# Shaping a nanobody against a Bacillus DUF192 protein

The starting design is a 124-residue nanobody (VHH), and the modelling cannot settle how it sits on its target, a DUF192 domain-containing protein from Bacillus. All structures and outcomes here are computed predictions, and none has been measured.

Target sequence: MKLLNTANGIVVAERITNAHSFFSRLKGLMFTRAFPAGSALHIQPCRSIHTFFMNYAIDVVFVDSHFEVVAVLENMQPKRVSKVYSEAASAIELPAGTIERTGINPGMILTRIRRGGNDL

Starting nanobody: QVQLVESGGGLVQAGDSLRLACAASGITLSNLAVGWFRQAPGKEREYIARISMVSGSTYYADSVKGRYTISRDNAKNTAYLQMNSLKPEDTANYYCAADSDGYYSRREQYLDYWGQGTQVTVSS

In silico complex, binder last:
Amino acid sequence: MKLLNTANGIVVAERITNAHSFFSRLKGLMFTRAFPAGSALHIQPCRSIHTFFMNYAIDVVFVDSHFEVVAVLENMQPKRVSKVYSEAASAIELPAGTIERTGINPGMILTRIRRGGNDL
Amino acid sequence: QVQLVESGGGLVQAGDSLRLACAASGITLSNLAVGWFRQAPGKEREYIARISMVSGSTYYADSVKGRYTISRDNAKNTAYLQMNSLKPEDTANYYCAADSDGYYSRREQYLDYWGQGTQVTVSS
Repeated sequence: MKLLNTANGIVVAERITNAHSFFSRLKGLMFTRAFPAGSALHIQPCRSIHTFFMNYAIDVVFVDSHFEVVAVLENMQPKRVSKVYSEAASAIELPAGTIERTGINPGMILTRIRRGGNDL
Repeated sequence: QVQLVESGGGLVQAGDSLRLACAASGITLSNLAVGWFRQAPGKEREYIARISMVSGSTYYADSVKGRYTISRDNAKNTAYLQMNSLKPEDTANYYCAADSDGYYSRREQYLDYWGQGTQVTVSS
């Protein structure tokens, strides 16, 4: 699955992976030296993110149940906790700088599409 | 001891331009976002614009898109709102706001710091 910004047609991530629990996220990112390029981690349900055990900054996008962007956190540093976004259904963690590169802003709609598909 | 101070408001004629400034002290804006809101008499506060002080990316509400431009100057710890082609309906008290943790949301309940406001009055 790819992640697409429908507002401008830009591919946000070449591979988006789901995590259903806090432990799945911890296993996936907690002990890595860097967020894998072209990847995204979708955490559902989620209304708040922390970076307590991370050693690098990330970008975070909170979305509602329609994948409309509720909030964006650019360059979220290690050892931080976000506010609780009551409108969010889930969070998407991305390599730092992805929000700037892809133009993600609140109110935009993101979508997931099949890899190798011709959808924009 | 965090302060946001708006300046640049005043009385102008329809069609005029104004530039508002939001200067911060006690906090460094360069890792944050700055939002602009306005409140006309008898109306609810309206979110009108935002800039990421990190990347410079912007958002504008439809009511002001094409007429207002938000910008930043991290060296001066200041965000600006350029308002062009002003109309009497733009008459409002204008506020800037910032989030202490760099959260970029349109909802005012997530914004920790607010200025006291600067009045813009546009006469016909």

Residues are numbered sequentially along each chain, not by an antibody scheme. Each round mutates the running best, initially the starting design, and is compared with it. Mutations are always in the nanobody, and target residues are marked as such.

## The CDR3 loop

Round 1. Is Y104->L harmful or helpful?

Result: Neither, apparently, for predicted binding. The mutation replaces an aromatic ring and its hydroxyl with a branched hydrocarbon in the middle of CDR3. Neither version docks reliably, so there are no contacts to compare. The starting design stays.

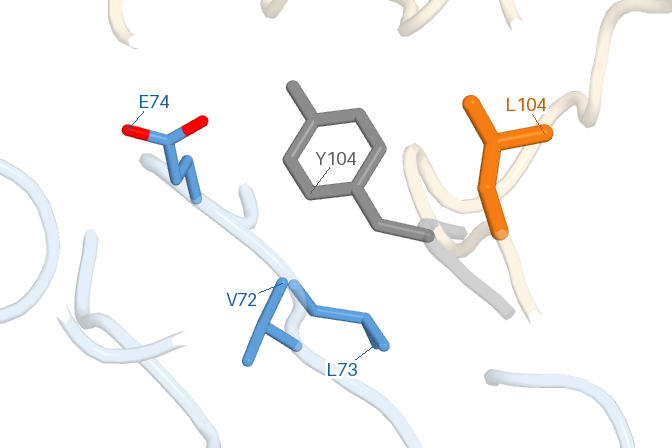
Y104->L near target V72, L73 and E74, with the old side chain in gray, the new one in orange and target residues in blue. In every panel, a dashed line is a polar contact in that particular model; the description keeps to bonds found in a majority of the models.

Round 2. Does Y110->T weaken or strengthen binding to the target?

Result: Neither; predicted binding is steady. Threonine keeps a hydroxyl late in CDR3 but gives up the ring. The placement remains uncertain, so this says little about what the position needs in a formed interface. Y110 stays.

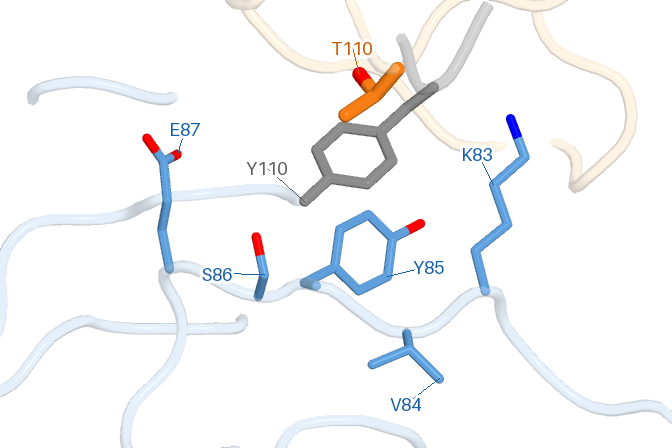
Y110->T near the target stretch from K83 to E87.

Round 3. What is the net effect on binding when the running best takes R106->S?

Result: A net gain in predicted binding. With arginine at this CDR3 position the nanobody has no dependable placement. With serine it finds one, although S106 itself makes no lasting contact with the target. The benefit may come from removing a long, charged side chain that hinders the loop's approach. R106->S is carried forward.

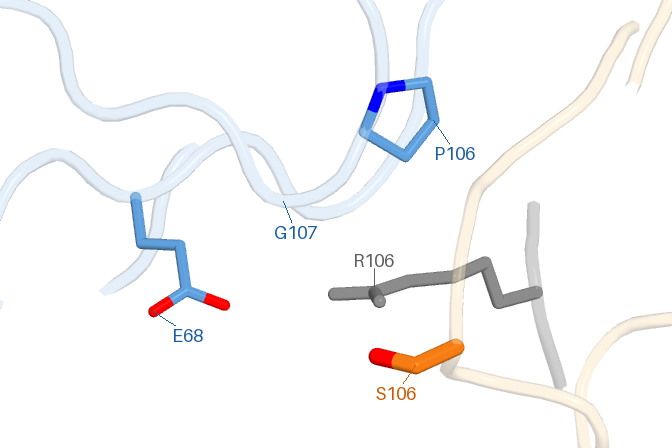
R106->S near target E68, P106 and G107.

Round 4. After the S105->N mutation, does binding to the target go down?

Result: Yes, it is predicted to go down. S105 in CDR3 only grazes target P106, yet with asparagine the complex loses its defined arrangement. So faint a contact does not explain the loss, though the larger amide may need room the loop lacks. S105 stays.

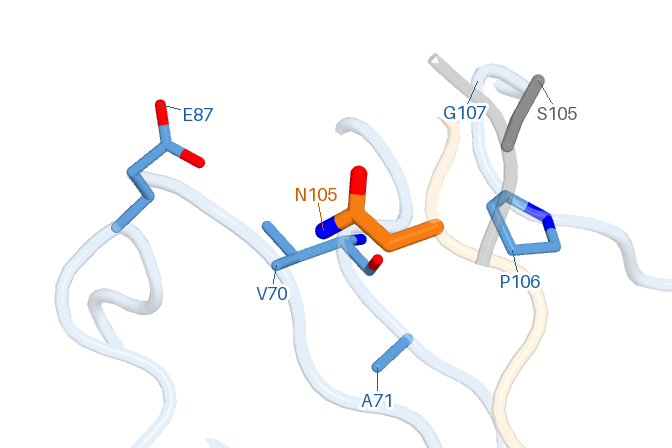
S105->N, with the variant laid onto the earlier design's pose, near target V70, A71 and P106.

Round 5. Should we worry that D101->E might wreck binding?

Result: No, it seems to leave predicted binding alone. D101 in CDR3 rests against target K83. Glutamate keeps the negative charge and reaches farther, but only brushes target L73 and V81. Neither acid forms a salt bridge here, which may be why the choice matters little. D101 stays.

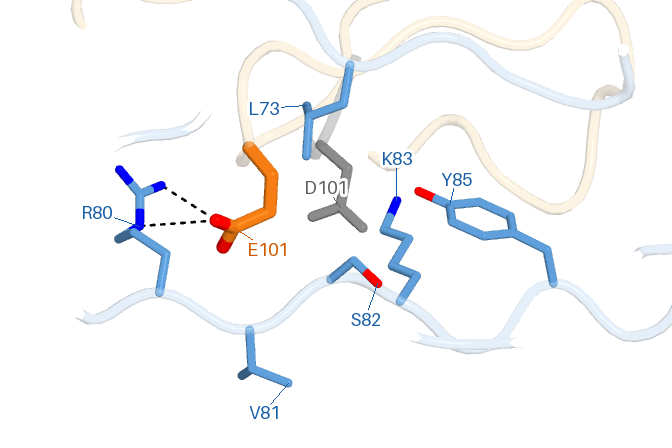
D101->E near target L73, V81 and K83.

Round 6. Does Q109->K help or hurt?

Result: Neither, by the prediction. Q109 in CDR3 hydrogen-bonds to target E87. Lysine might seem a natural partner for that acid, but it merely lies against it, with no salt bridge. Elsewhere, the nanobody's Y103 gains contact with target E74. The exchange comes out even, and Q109 stays.

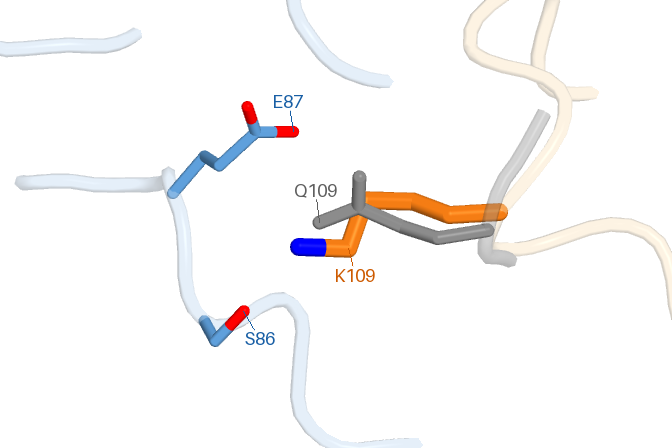
Q109->K beside target S86 and E87.

Round 7. Is Y104->F harmful or helpful?

Result: Helpful, apparently, with a large gain in predicted binding. Y104 leans on target P106, whereas F104 makes a backbone-to-backbone hydrogen bond with target V72, in a strand. The nanobody's framework residue Y47 now takes up contact with target P106.

The only chemical change is the loss of a hydroxyl. A plausible reading is that a fully nonpolar ring suits this hydrophobic patch and lets the CDR3 backbone settle against the strand. Leucine brought no such gain in round 1, but that design still carried R106, so the comparison is loose. Y104->F is carried forward.

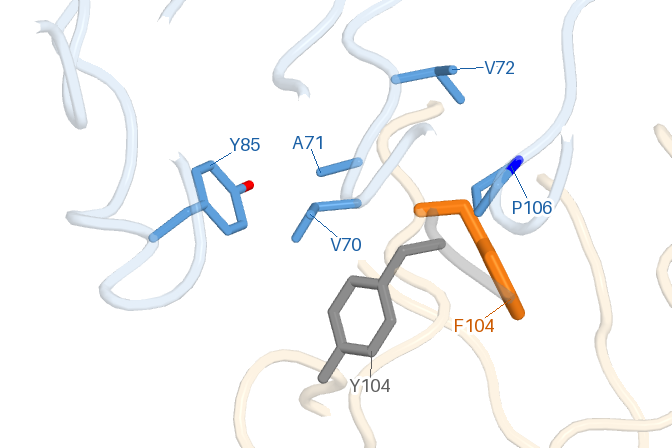
Y104->F near target V70, A71, V72 and P106.

## The CDR2 loop

Round 8. Does S55->G + S57->N weaken or strengthen binding to the target?

Result: It strengthens predicted binding. S55 lies against target E100, a contact that G55 gives up. S57 only skims target N105, while N57 hydrogen-bonds to both the backbone and side chain of target E100 and rests against target G103.

An amide can donate and accept hydrogen bonds, which suits this polar helix end, and glycine may ease the CDR2 turn. The mutations arrive together, so neither can be given the credit. Both are carried forward.

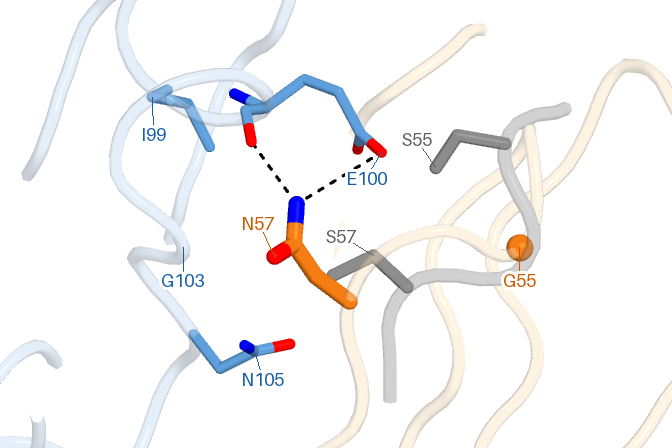
S55->G + S57->N near target I99, E100, G103 and N105.

Round 9. What is the net effect on binding when the running best takes Y59->F?

Result: No net effect is predicted. Either ring at this CDR2 position lies across target N105, G107 and M108. The contact appears to come from the ring, with the hydroxyl adding little, so the same swap that mattered at position 104 is neutral here. Y59 stays.

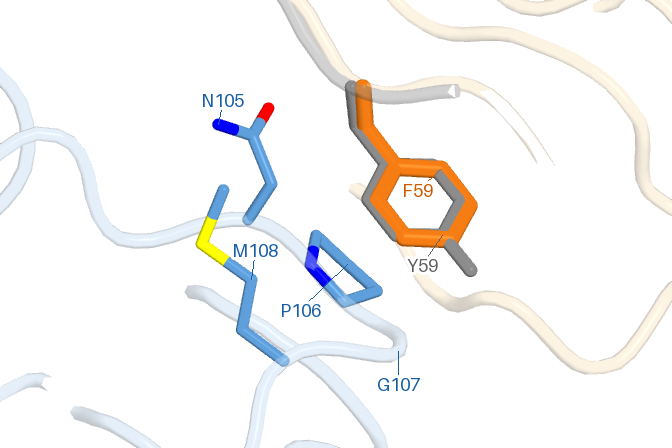
Y59->F beside the target stretch from N105 to M108.

## The middle of CDR3 and its neighbors

Round 10. After the F104->Y mutation, does binding to the target go down?

Result: Yes, predicted binding falls sharply. The backbone bond between F104 and target V72 disappears, and tyrosine makes only glancing contact with target V72 and L73. Other nanobody residues let go too: Y47 of target P106, S52 of target E100, and N57 of target G103.

The nanobody's R107 gains a salt bridge with target E87, and its Y110 a hydrogen bond to that residue's backbone, but these do not compensate. The reversal agrees with round 7 and suggests that the hydroxyl shifts the whole nanobody. F104 stays.

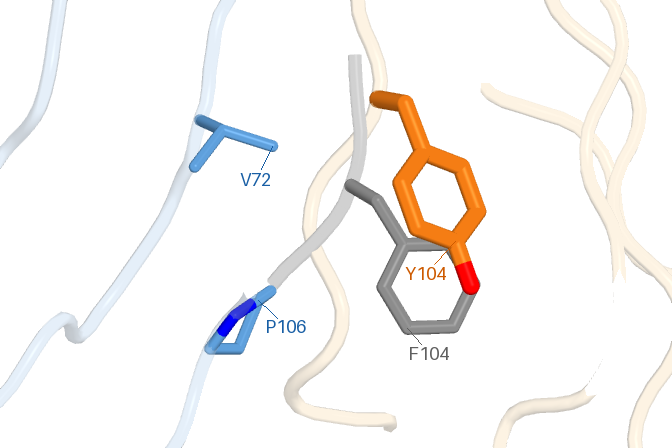
F104->Y near target V72 and P106.

Round 11. Should we worry that N57->S + Y103->K might wreck binding?

Result: No, the pair seems to leave predicted binding alone. In CDR2, serine gives up the links from N57 to target E100 and G103 and hydrogen-bonds to target N105, which the nanobody's R50 now also presses against. In CDR3, Y103 covers target L73 and M76. Lysine keeps only the former and brings its positive charge near target K83.

The new contacts may offset the losses. In this combination at least, N57 is dispensable, a reason not to credit it alone for round 8. Neither mutation is kept.

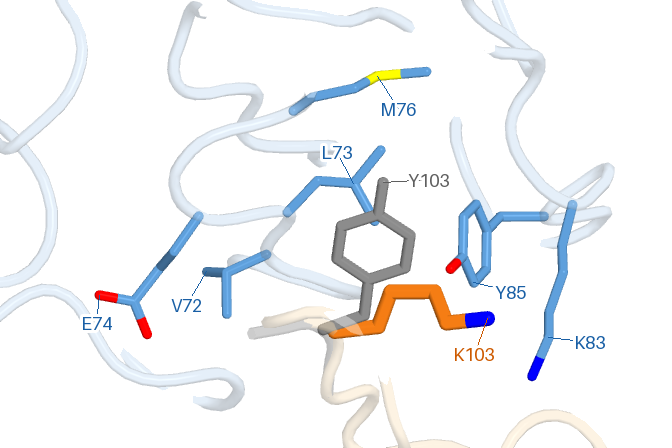
Y103->K near target L73, M76 and K83.

Round 12. Does S106->G help or hurt?

Result: Neither, as modelled. In the running best, S106 now pairs its backbone with that of target V70, hydrogen-bonds to the same backbone through its hydroxyl, and touches target P106. Glycine retains just the backbone pairing, while the nanobody's N57 gains a hydrogen bond to the backbone of target I104. The main chain seems to matter more here than the hydroxyl. S106 stays.

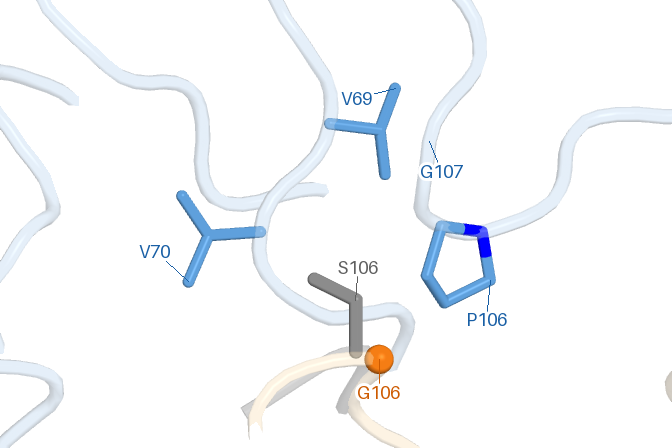
S106->G near target V69, V70 and P106.

Round 13. Is Y103->E harmful or helpful?

Result: Neither, apparently, for predicted binding. Glutamate keeps tyrosine's contact with target L73 and loses target M76. It also lies along target K83 and hydrogen-bonds to that residue's backbone and to target Y85. Elsewhere, the nanobody's S105 meets target Y85 and its R107 forms a salt bridge with target E68.

Position 103 has now tolerated a ring and both charges. Each reaches target L73, perhaps all that this site asks. Y103 stays.

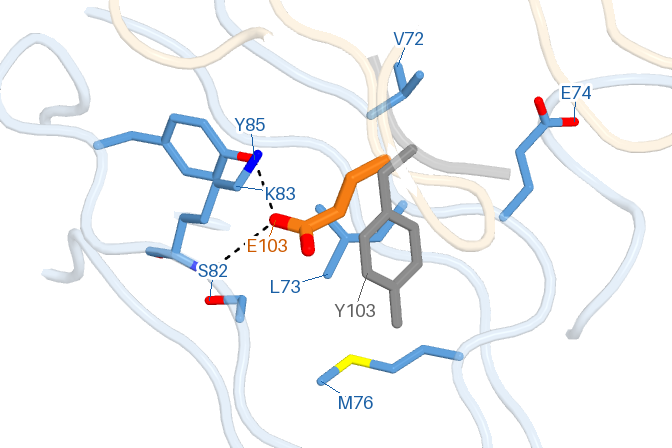
Y103->E near target L73, M76, K83 and Y85.

Round 14. Does R50->L + S106->W weaken or strengthen binding to the target?

Result: It greatly weakens predicted binding. R50 in CDR2 forms a salt bridge with target E74, hydrogen-bonds to target N105 and rests on target P106. Leucine keeps none of this. W106 spreads over target V69, V72 and P106 but forfeits serine's hydrogen bonds to target V70.

The nanobody's S52 and N57 also lose their holds on target E100 and G103, respectively, while its R107 gains a salt bridge with target E87. The lost arginine, the bulky tryptophan or both could be responsible. Neither mutation is kept.

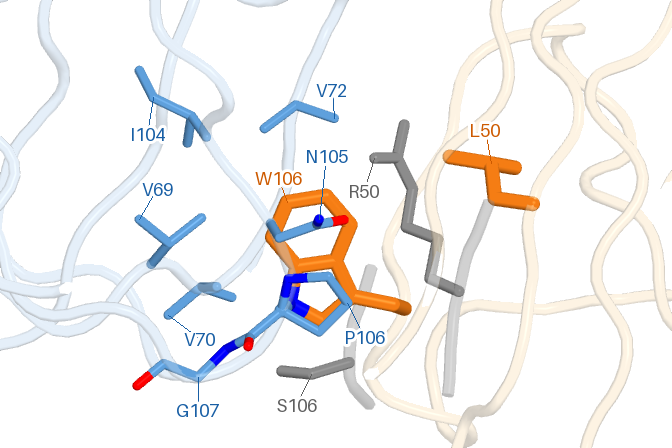
R50->L + S106->W near target V69, V70, V72, N105 and P106.

Round 15. What is the net effect on binding when the running best takes F104->W + Y110->L?

Result: A large net loss in predicted binding. W104 preserves the backbone bond to target V72 and adds contact with target P106. However, the nanobody's Y47 loses that proline, its N57 leaves target G103, and its S106 no longer pairs with target V70. L110 keeps tyrosine's backbone bond to target K83 and contact with target Y85, but loses the hydrogen bonds to target S86 and E87 and the packing against the latter.

New links from the nanobody's Y47 to target N105 and its R107 to target E87 do not make up for this. Tryptophan may crowd the patch, and leucine has no hydroxyl to offer, but their effects cannot be separated. Neither mutation is kept.

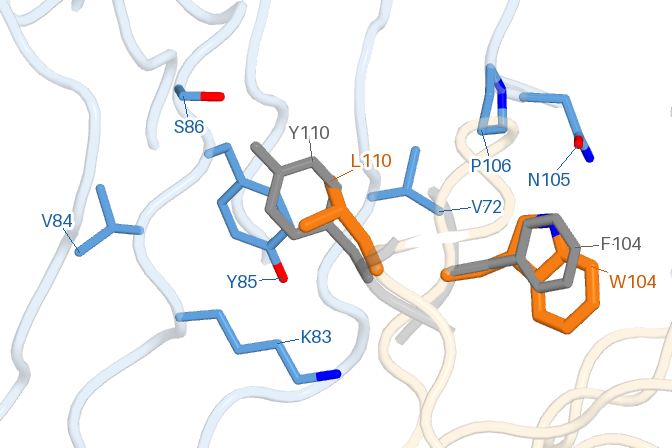
F104->W + Y110->L near target V72, K83, Y85, S86 and P106.

## Along both loops

Round 16. After D99->E + R107->L, does binding to the target go down?

Result: No, it is predicted to stay level. E99 in CDR3 preserves the salt bridge from D99 to target K83, adding close contact with that lysine and a hydrogen bond to target Y85. L107 rests against target E87 much as R107 does. Either acid appears to serve at 99, and the charge at 107 seems unnecessary in this pairing. Neither mutation is kept.

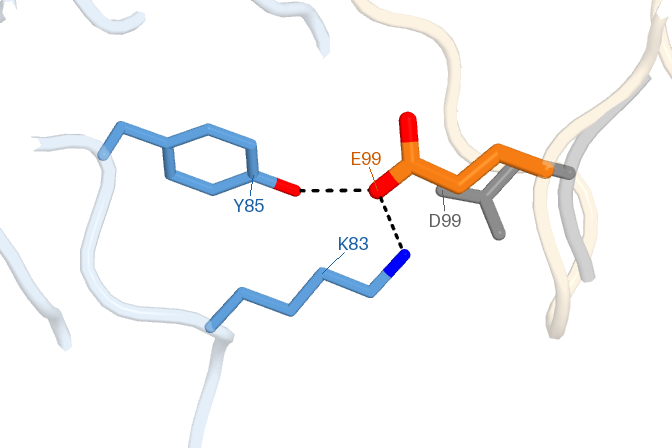
D99->E beside target K83 and Y85.

Round 17. Should we worry that S105->N might wreck binding in the present running best?

Result: Yes, binding is predicted to worsen greatly. Unlike in round 4, S105 now hydrogen-bonds to the backbone of target V70 and sits against target A71. Asparagine keeps the contact with the alanine but loses the bond. Farther along CDR3, Y110 loses its hydrogen bond and packing with target E87 and gains a bond to target S86, while R107 forms a salt bridge with target E87.

Asparagine has now lowered predicted binding in two backgrounds, which suggests that this spot suits a short side chain. S105 stays.

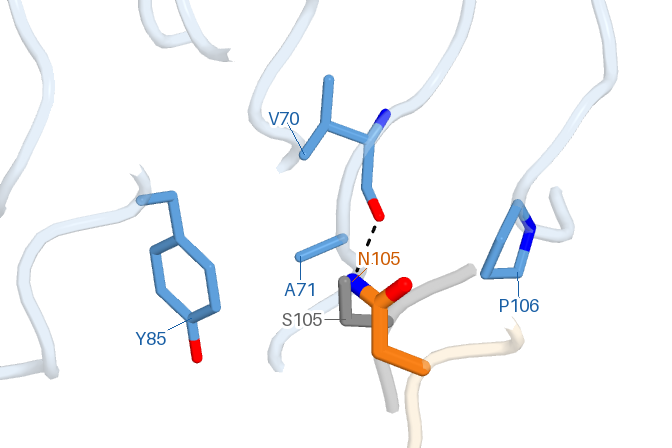
S105->N near target V70, A71, Y85 and P106.

Round 18. Does T58->L help or hurt?

Result: Neither, in the prediction. Threonine and leucine at this CDR2 position both make only marginal contact with target N105 and M108, so added hydrophobic bulk probably has little to cover. The nanobody's N57 gains a hydrogen bond to the backbone of target I104, without changing the outcome. T58 stays.

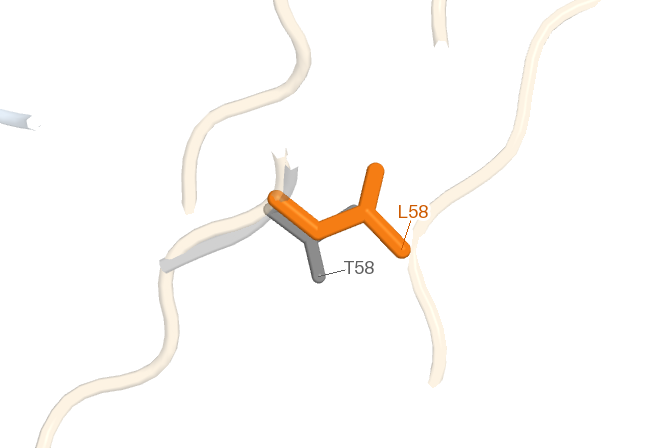
T58->L, with no target residue close enough to be drawn.

## What the target wants

The overall best is the design from round 8, carrying S55->G + S57->N + Y104->F + R106->S. Its predicted binding is far better than the start's, and its interface is modelled with confidence.

Final nanobody: QVQLVESGGGLVQAGDSLRLACAASGITLSNLAVGWFRQAPGKEREYIARISMVGGNTYYADSVKGRYTISRDNAKNTAYLQMNSLKPEDTANYYCAADSDGYFSSREQYLDYWGQGTQVTVSS

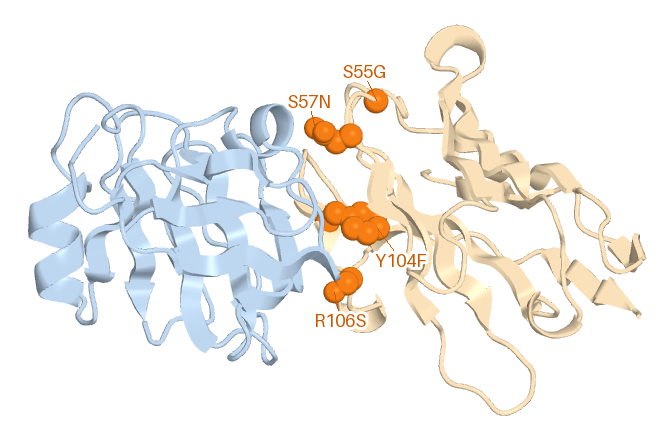
The whole final complex, with the target in pale blue, the nanobody in pale orange and side chains that differ from the start as orange spheres.

Above all, the predictions favor a CDR3 whose positions 104 to 106 hydrogen-bond to the backbone of the target strand from V70 to V72. That calls for phenylalanine at nanobody position 104, serine at 105, and a small residue, serine or glycine, at 106.

Around this core, the favored design uses Y47 against target P106, R50 against target E74 and N105, and an aromatic ring at 59 over target N105, G107 and M108. Its CDR2 turn, with G55 and N57, offers hydrogen bonds to target E100. Acids at nanobody positions 99 and 112 pair with target K83, and Y110 lies along target Y85 to E87. Several of these roles rest on modelled contacts, without a test in isolation. Nanobody positions 58, 101, 103, 107 and 109 tolerate the substitutions tried.

The predictions argue against tyrosine at 104, asparagine at 105 and arginine at 106, and against the pairs R50->L + S106->W and F104->W + Y110->L. They also warn against chasing a single attractive contact: a salt bridge from the nanobody's R107 to target E87 appears in every large loss, each time with weakened hydrogen bonding to the target strand.